The binder covered a mostly helical surface of a histone acetyltransferase from Protostomia, whose sequence here may represent a single domain. Nonpolar side chains made up much of this surface, with lysines and arginines around its edges. The binder was a helical miniprotein of 94 residues.

Target sequence: MESSLEEKASSDASSDSRTESINRCITYLIHACTCRDVDCRTGMCHKMKRVIAHSKNCKRRQFVGANCAVCKQLIALCCYHAKPCKQAKCQVLLEKNTL

Starting binder sequence: SDELSEEEEELLEEVFGMTEEEADEFYDEAMEELNEETDYSSGRLYKLFAAIAKINDIPPDRVEEIYDRVVERGKREGLTQGETFKLLMAEVNQ

Predicted starting complex, target first:
């Protein structure tokens, strides 16, 4: 990796990057739900707001004979975010659940 | 139709970094984990529903009412948490 860096080799951390991508998307989602700046250029704020707006109007979300992959991913992110700690005493999700 | 639009496909890849097949697998795994939760007291189903309800601008008092009513039904009928989640989503998807 690095920085300097560039495309030196094929992607050598693809499996780890999936987990990082999921966590980054959760961060984007939390930001987009609370950000009220219509001119926000922070990361994926605008694109995640498009996902949120889509989910409010999507007629394919769990309907008979139709599935919406975008809405399913939003639900899955929320489910991952809601994941309880393996120990009953962990509160990480509660501290990050500003939704 | 089950076919993704160009915008939906763009959002899936640019925002989530997933192909449609990867996205379906991720969703299926999440629902399977939810169905393996046998104890409503963990709070996972509530946290999941509250997050989705907030995204859909559902007032907190209504979230509590819907959750309590539907979960009471799910417990009474012996539903899995995944089955109960589908009932919760039906209330939101109206």
């Amino acid at each position: 990796m690095e920085s300097s860096l560039e495309e030196k080799a094929s992607s050598d951390a693809s499996s780890d990057s999936r987990t990082e991508s999921i966590n980054r998307c959760i961060t984007y989602l939390i930001h987009a739900c609370t950000c009220r700046d219509v001119d926000c250029r922070t990361g994926m704020c605008h694109k995640m707001k498009r996902v949120i707006a889509h989910s409010k109007n999507c007629k394919r979300r769990q309907f008979v004979g139709a599935n919406c992959a975008v809405c399913k991913q939003l639900i899955a992110l929320c489910c991952y975010h809601a994941k309880p700690c393996k120990q009953a005493k962990c509160q990480v999700l509660l501290e990050k659940n500003t939704l | 139709s089950d076919e993704l639009s160009e915008e939906e496909e763009e959002l899936l890849e640019e925002v989530f970094g997933m192909t449609e097949e990867e996205a379906d697998e991720f969703y299926d795994e999440a629902m399977e984990e939810l169905n393996e939760e046998t104890d409503y007291s963990s709070g996972r189903l509530y946290k999941l529903f509250a997050a989705i309800a907030k995204i859909n601008d559902i007032p907190p008092d209504r979230v509590e009412e819907i959750y309590d009513r539907v979960v009471e039904r799910g417990k009474r009928e012996g539903l899995t948490q995944g089955e109960t989640f589908k009932l919760l989503m039906a209330e939101v998807n109206q």

In the starting complex, binder helix 1 lay against target Met44, Met48, Val51 and Val70. Helix 2 ran along the target stretch from Lys72 to Tyr80, and helix 3 met target Ile75, Cys78 and Cys79. All structures and binding outcomes described here were computed, and none was measured. Each variant was compared with its parent, the best design up to that point.

## Variant 1: positions 1 and 54

Swapping Ser1 to Trp and Lys54 to Tyr reduced predicted binding. At the binder's N terminus, Ser1 had made a backbone hydrogen bond to target Arg60, whereas the tryptophan found no stable contact. In helix 3, Tyr54 packed against target Cys33, where the lysine had had no steady partner. The lost hydrogen bond may have outweighed the new packing, but neither swap was tested alone. The parent was kept.

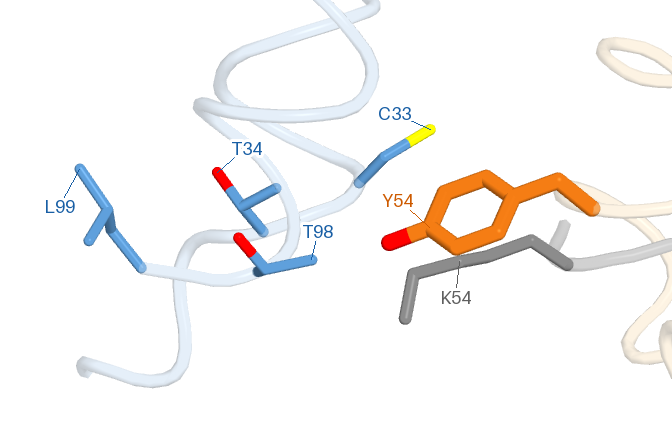
Lys54 to Tyr near target Cys33 and Leu99, with the old side chain in gray, the new one in orange and target residues in blue. The close-ups each come from a single predicted structure, whose polar contacts are dashed; a bond that most other predictions lack is treated as absent in the text.

## Variant 2: positions 8 and 93

With Glu8 to Ala and Asn93 to Gln, predicted binding was essentially unchanged. Glu8, in helix 1, had rested on target His54 and Val70 and formed a salt bridge with target Arg60; alanine only grazed Val70. In helix 5, Asn93 had packed against and hydrogen bonded to target Arg61, while glutamine just brushed target Phe63. Binder Glu14 also lost its salt bridge to target Lys47. These contacts apparently counted for little, and neither swap was retained.

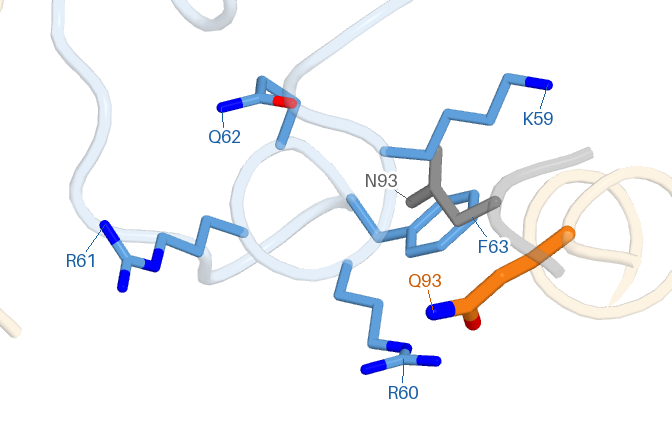
Asn93 to Gln beside target Arg61, Gln62 and Phe63.

## Variant 3: position 55

Ile55 to Leu left predicted binding about where it had been. This helix 3 position kept its contacts with target Ile52 and Leu74 and exchanged target Leu29 for Leu99, while binder Lys47 lost touch with target Leu94. The two side chains match in size and nonpolar character, and the patch seemed to accept either shape. Isoleucine stayed.

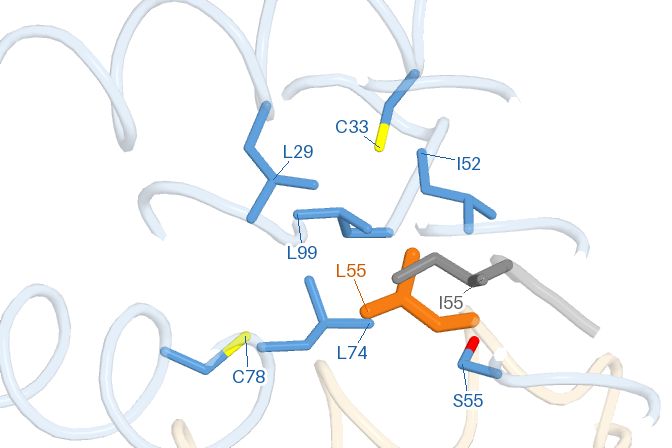
Ile55 to Leu among target Leu29, Ile52, Leu74 and Leu99.

## Variant 4: positions 3 and 26

Glu3 to Tyr, combined with Phe26 to Tyr, made no clear difference to predicted binding. Position 3 kept its hydrogen bond to target Arg60, which ran through the backbone and so needed no particular side chain. In helix 2, Phe26 had lain against target Ile22, Ala76 and Tyr80, whereas the more polar tyrosine met target Arg18 and Gln73. Binder Met18 also reached Gln73, and binder Tyr27 left Ala76. One set of contacts seemed to stand in for another, and the parent remained.

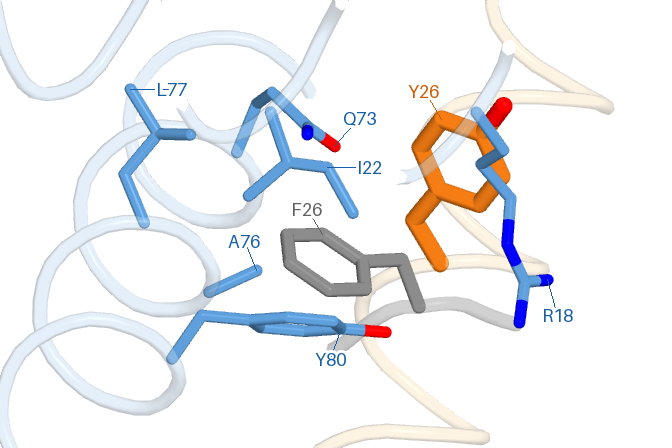
Phe26 to Tyr with target Arg18, Ile22, Gln73, Ala76 and Tyr80.

## Variant 5: positions 7 and 8

After Glu7 to Pro and Glu8 to Met, predicted binding was again largely unchanged. Proline gave up the salt bridge to target Arg50, but neighboring binder Glu6 formed one instead, which may have compensated. Met8 packed against target Cys68 in place of His54, Val70 and Arg60. Binder Leu11 and Phe16 both lost contact with target Val51. The swaps were not carried forward.

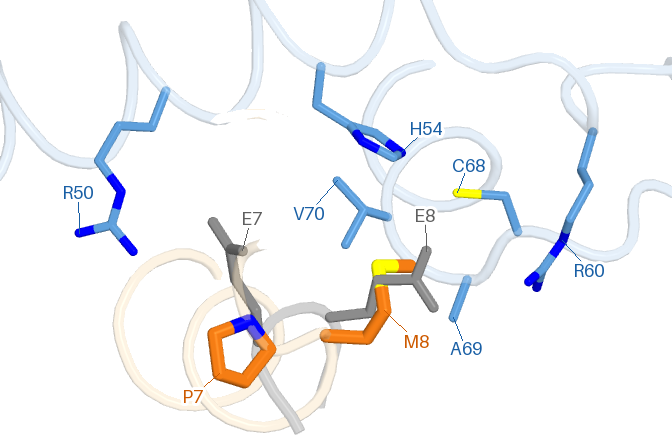
Glu7 to Pro and Glu8 to Met near target Arg50, His54, Arg60, Cys68 and Val70.

## Variant 6: position 33

The charge reversal Glu33 to Lys had no appreciable effect on predicted binding. The helix 2 glutamate had paired with target Lys83, and the lysine made only glancing contact with target Tyr80. Binder Phe26 gained target Gln73, and binder Tyr27 lost target Ala76. Salt bridges exposed to water often contribute little, which could explain the tolerance. Glutamate was kept.

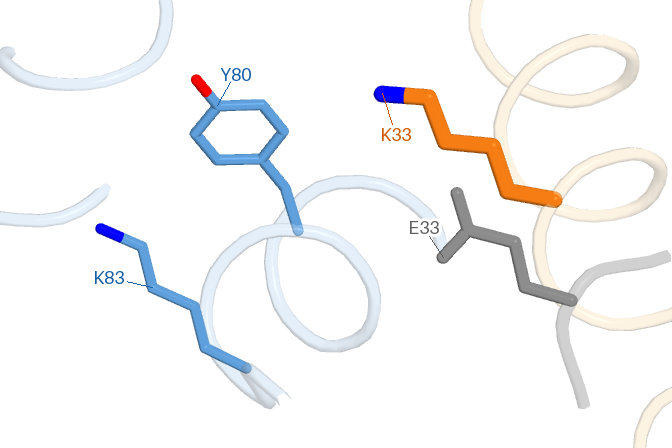
Glu33 to Lys beside target Tyr80 and Lys83.

## Variant 7: positions 56 and 93

Predicted binding was about the same with Asn56 to Leu and Asn93 to Asp. Leu56, in helix 3, packed against target Ser55 and Lys56, which the asparagine had only skimmed. Asp93 turned the hydrogen bond with target Arg61 into a salt bridge and bonded to the backbone of target Phe63, a residue that binder Met89 now also touched. The added contacts did not translate into a gain, and the parent stood.

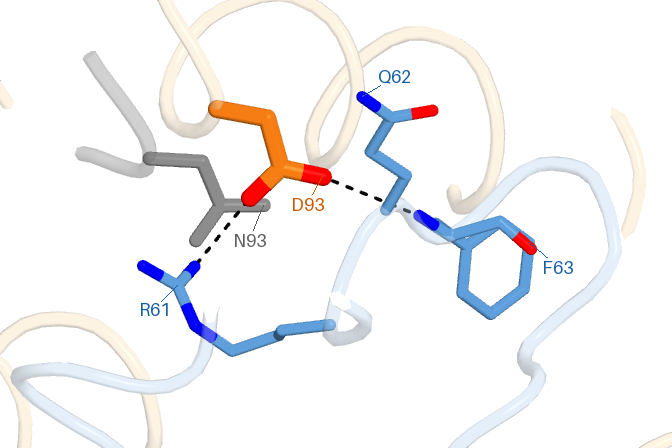
Asn93 to Asp beside target Arg61, Gln62 and Phe63.

## Variant 8: position 8

Glu8 to His, on its own, left predicted binding effectively unchanged. The histidine hydrogen bonded to target His54 and packed against it, Cys68 and Val70, but lacked the salt bridge to target Arg60. Binder Lys47 lost its contact with target Leu94. A negative charge thus appeared unnecessary at position 8, though the histidine was not adopted.

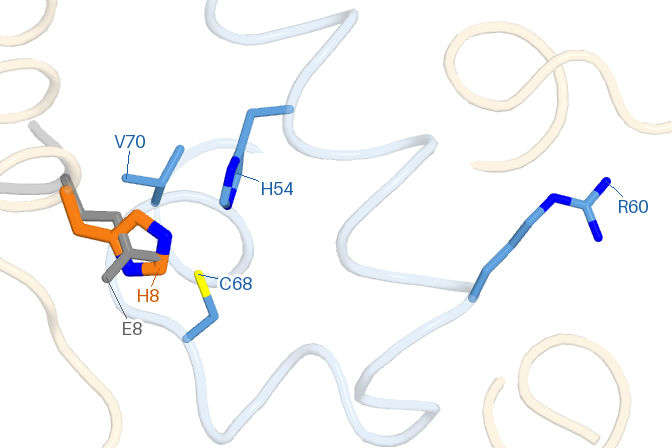
Glu8 to His among target His54, Arg60, Cys68 and Val70.

## Variant 9: position 48

Leu48 to Trp reduced predicted binding. The leucine, in helix 3, had packed against target Cys78 and Cys79. Tryptophan kept both contacts and added packing and a hydrogen bond to target Ile75, the latter to its backbone, while binder Phe26 gained target Gln73. However, two other helix 3 contacts disappeared: binder Lys47 with target Leu94, and binder Ile55 with target Ile52. The bulky ring may have wedged the helix away from its other partners. Leucine was retained.

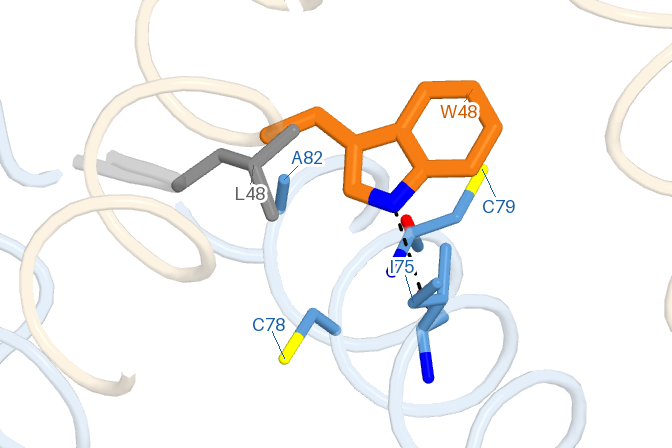
Leu48 to Trp against target Ile75, Cys78 and Cys79.

## Variant 10: positions 8 and 26

Glu8 to Arg together with Phe26 to Ile produced no real change in predicted binding. Arg8 packed against target His54, Cys68 and Val70, although it brought a positive charge close to target Arg60. Ile26 touched only target Arg18, giving up the phenylalanine's contacts. Binder Glu7 and Glu14 lost their salt bridges, and binder Tyr27 left target Ala76. New packing by binder Leu11, Met18 and Glu20, on target His54, Gln73 and Ala69 respectively, may have offset these losses. The parent was kept.

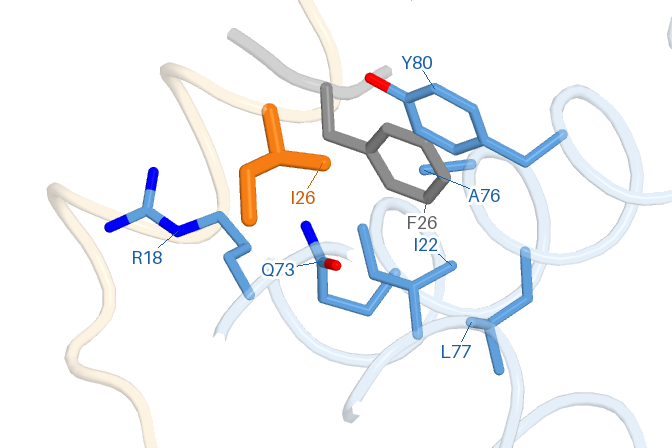
Phe26 to Ile with target Arg18, Ile22, Ala76 and Tyr80.

## Variant 11: position 23

Ala23 to Val improved predicted binding. The alanine, in helix 2, had contacted only target Gln73, through packing and a backbone hydrogen bond. Valine lacked that bond but packed against target Ala69, Lys72 and Gln73. Binder Phe16 also gained target Met48, and binder Phe26 gained Gln73. The two extra methyl groups probably filled space next to Ala69 and the nonpolar stems of the lysine and glutamine. This variant became the parent.

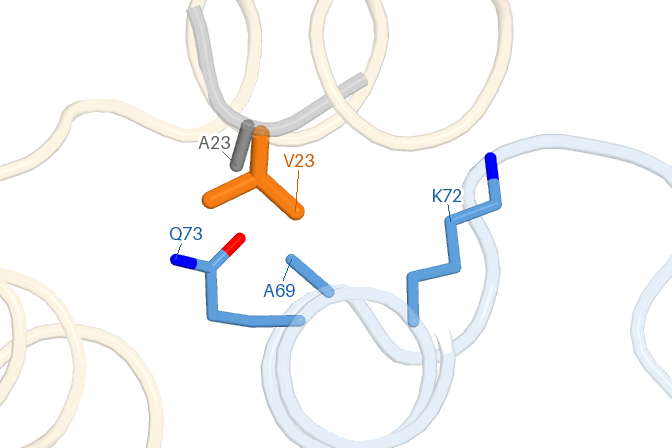
Ala23 to Val against target Ala69, Lys72 and Gln73.

## Variant 12: position 20

With Glu20 to Phe, predicted binding stayed near that of the new parent. Both side chains at this helix 2 position packed against target Ala69 alone, and the only added contact was a distant one, between binder Met89 and target Arg61. The ring apparently found no further surface to cover, and glutamate stayed.

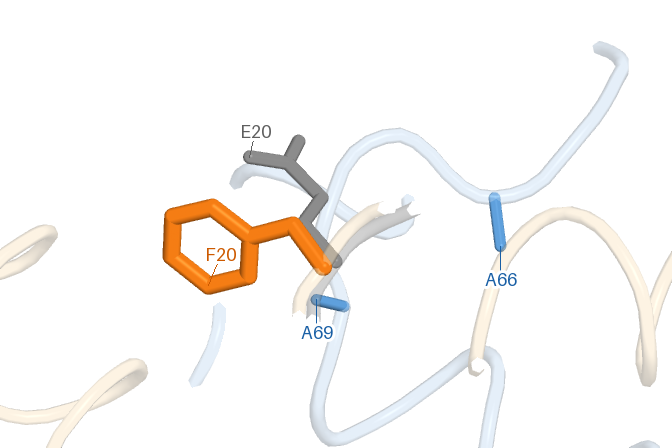
Glu20 to Phe near target Ala66 and Ala69.

## Variant 13: positions 11 and 30

Leu11 to Phe, paired with Ala30 to Gln, improved predicted binding. In helix 1, Phe11 kept the leucine's contacts with target Arg50, Val51 and Val70 and extended to target His54. In helix 2, Gln30 kept target Ala76 and Cys79, and reached far enough to pack against target Tyr80 and hydrogen bond to its backbone. Binder Met31 gained Cys79, while binder Phe16 moved from target Met48 and Val51 to Val70. Each larger side chain extended an existing patch of contact, so either or both could have been responsible. Both were carried into the new parent.

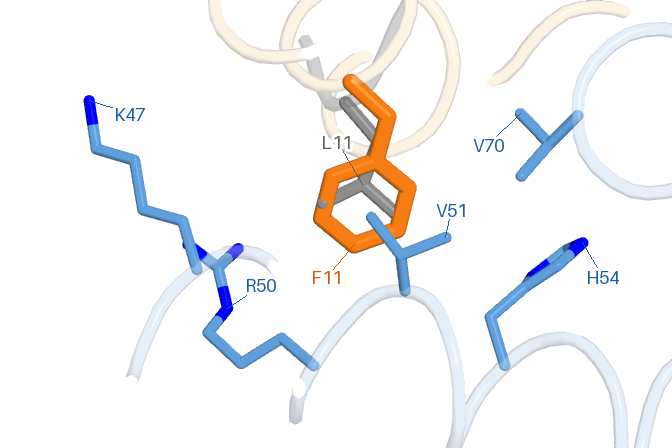
Leu11 to Phe among target Arg50, Val51, His54 and Val70.

## Variant 14: position 23

Val23 to Ser reduced predicted binding. Serine reverted to the pattern seen with alanine, packing against target Gln73 and making a backbone hydrogen bond to it, without reaching target Ala69 or Lys72. In helix 1, binder Leu12 and Phe16 lost target Val70 and binder Glu8 lost target His54, though Phe16 regained target Val51. Taken together, the three residues seen here suggested that nonpolar bulk was worth more than the hydrogen bond. Valine was retained.

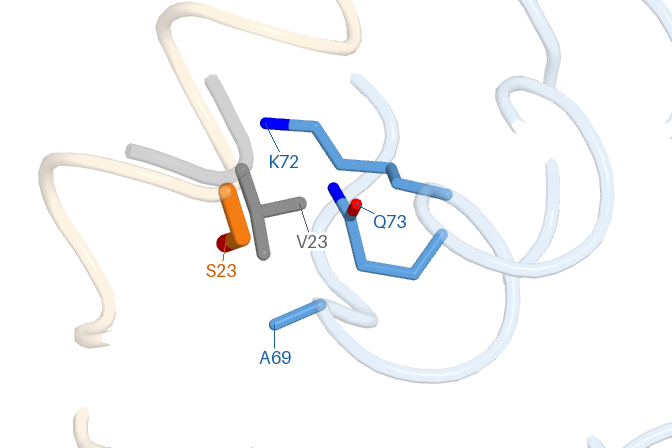
Val23 to Ser beside target Ala69, Lys72 and Gln73.

## Variant 15: positions 14 and 30

With Glu14 to Arg and Gln30 to Thr, predicted binding was greatly reduced. Arg14, in helix 1, lost the salt bridge to target Lys47 and found no lasting partner. The shorter Thr30 touched only target Cys79, losing Ala76 and both interactions with Tyr80. The binder also shifted on the target: its Leu4 took over target His54 and Val70 from Glu8, which moved to target Arg50, and its Glu7 lost the salt bridge to that arginine.

The Glu14 salt bridge had vanished in variants 2 and 10 without evident cost, so its loss alone seemed an unlikely explanation. Repulsion of Arg14 by the basic surface, a poor fit of the branched threonine, or both may have contributed. Neither swap was kept.

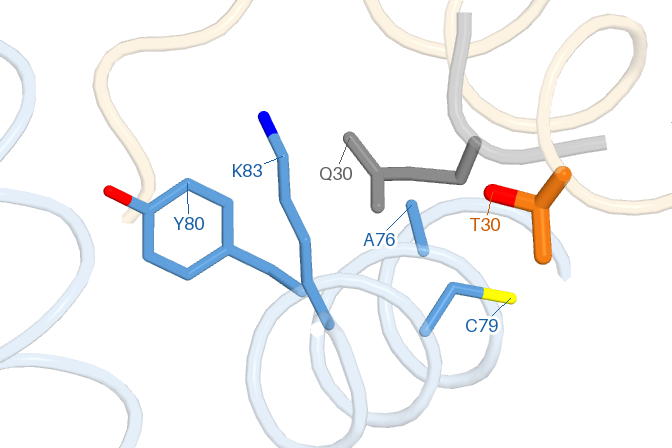
Gln30 to Thr near target Ala76, Cys79 and Tyr80.

## Variant 16: position 51

Ala51 to Met left predicted binding practically unchanged. The methionine, in helix 3, kept the alanine's contacts with target Cys78 and Leu99 and added target His81. The site seemed to have room for a longer, flexible side chain without rewarding it, and alanine stayed.

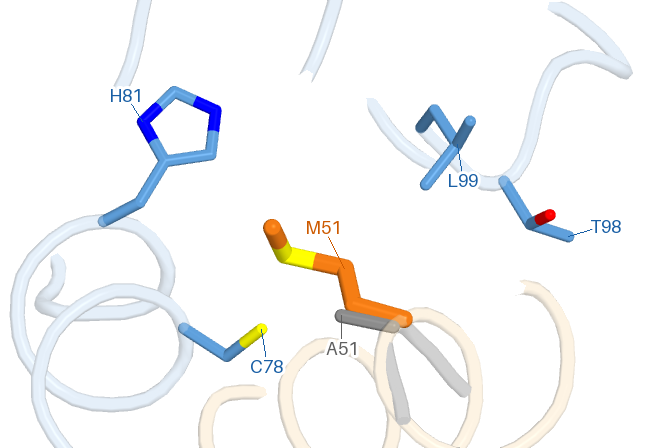
Ala51 to Met among target Cys78, His81 and Leu99.

## The resulting design

The best design overall was variant 13, which differed from the start by Leu11 to Phe, Ala23 to Val and Ala30 to Gln. Its predicted binding was improved over the starting design, and its interface was modelled with confidence.

Final binder sequence: SDELSEEEEEFLEEVFGMTEEEVDEFYDEQMEELNEETDYSSGRLYKLFAAIAKINDIPPDRVEEIYDRVVERGKREGLTQGETFKLLMAEVNQ

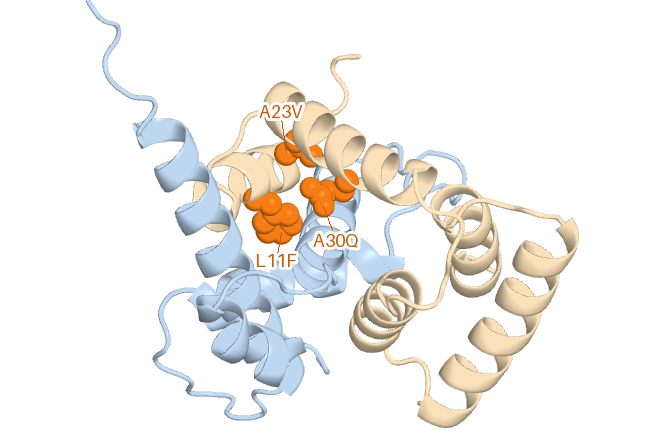
The whole final complex, with the target in pale blue, the binder in pale orange and the side chains that differ from the start as orange spheres.

## What the predictions favored

The predictions favored close, largely nonpolar packing from three binder helices. The clearest preference was at binder position 23, where valine covered target Ala69, Lys72 and Gln73 and outperformed both alanine and serine. An aromatic ring at position 11, spanning target Val51, His54 and Val70, and a long polar side chain at position 30, reaching the backbone of target Tyr80, were favored as a pair. In helix 3, position 48 was better served by leucine than by tryptophan against target Cys78 and Cys79, while position 55 accepted isoleucine or leucine and position 51 alanine or methionine. Binder Val15, Phe16, Tyr27 and Ile52 supplied further packing but were never varied.

Acidic binder residues complemented the target's basic rim, yet the salt bridges from positions 8 and 33 proved dispensable in the models. Positions 20, 26 and 93 also tolerated the swaps tried, and extra contacts alone were no guarantee of better predicted binding. The predictions argued against a small polar residue at position 23, a very bulky one at 48, the pairing of Trp1 with Tyr54 and, most strongly, the pairing of Arg14 with Thr30.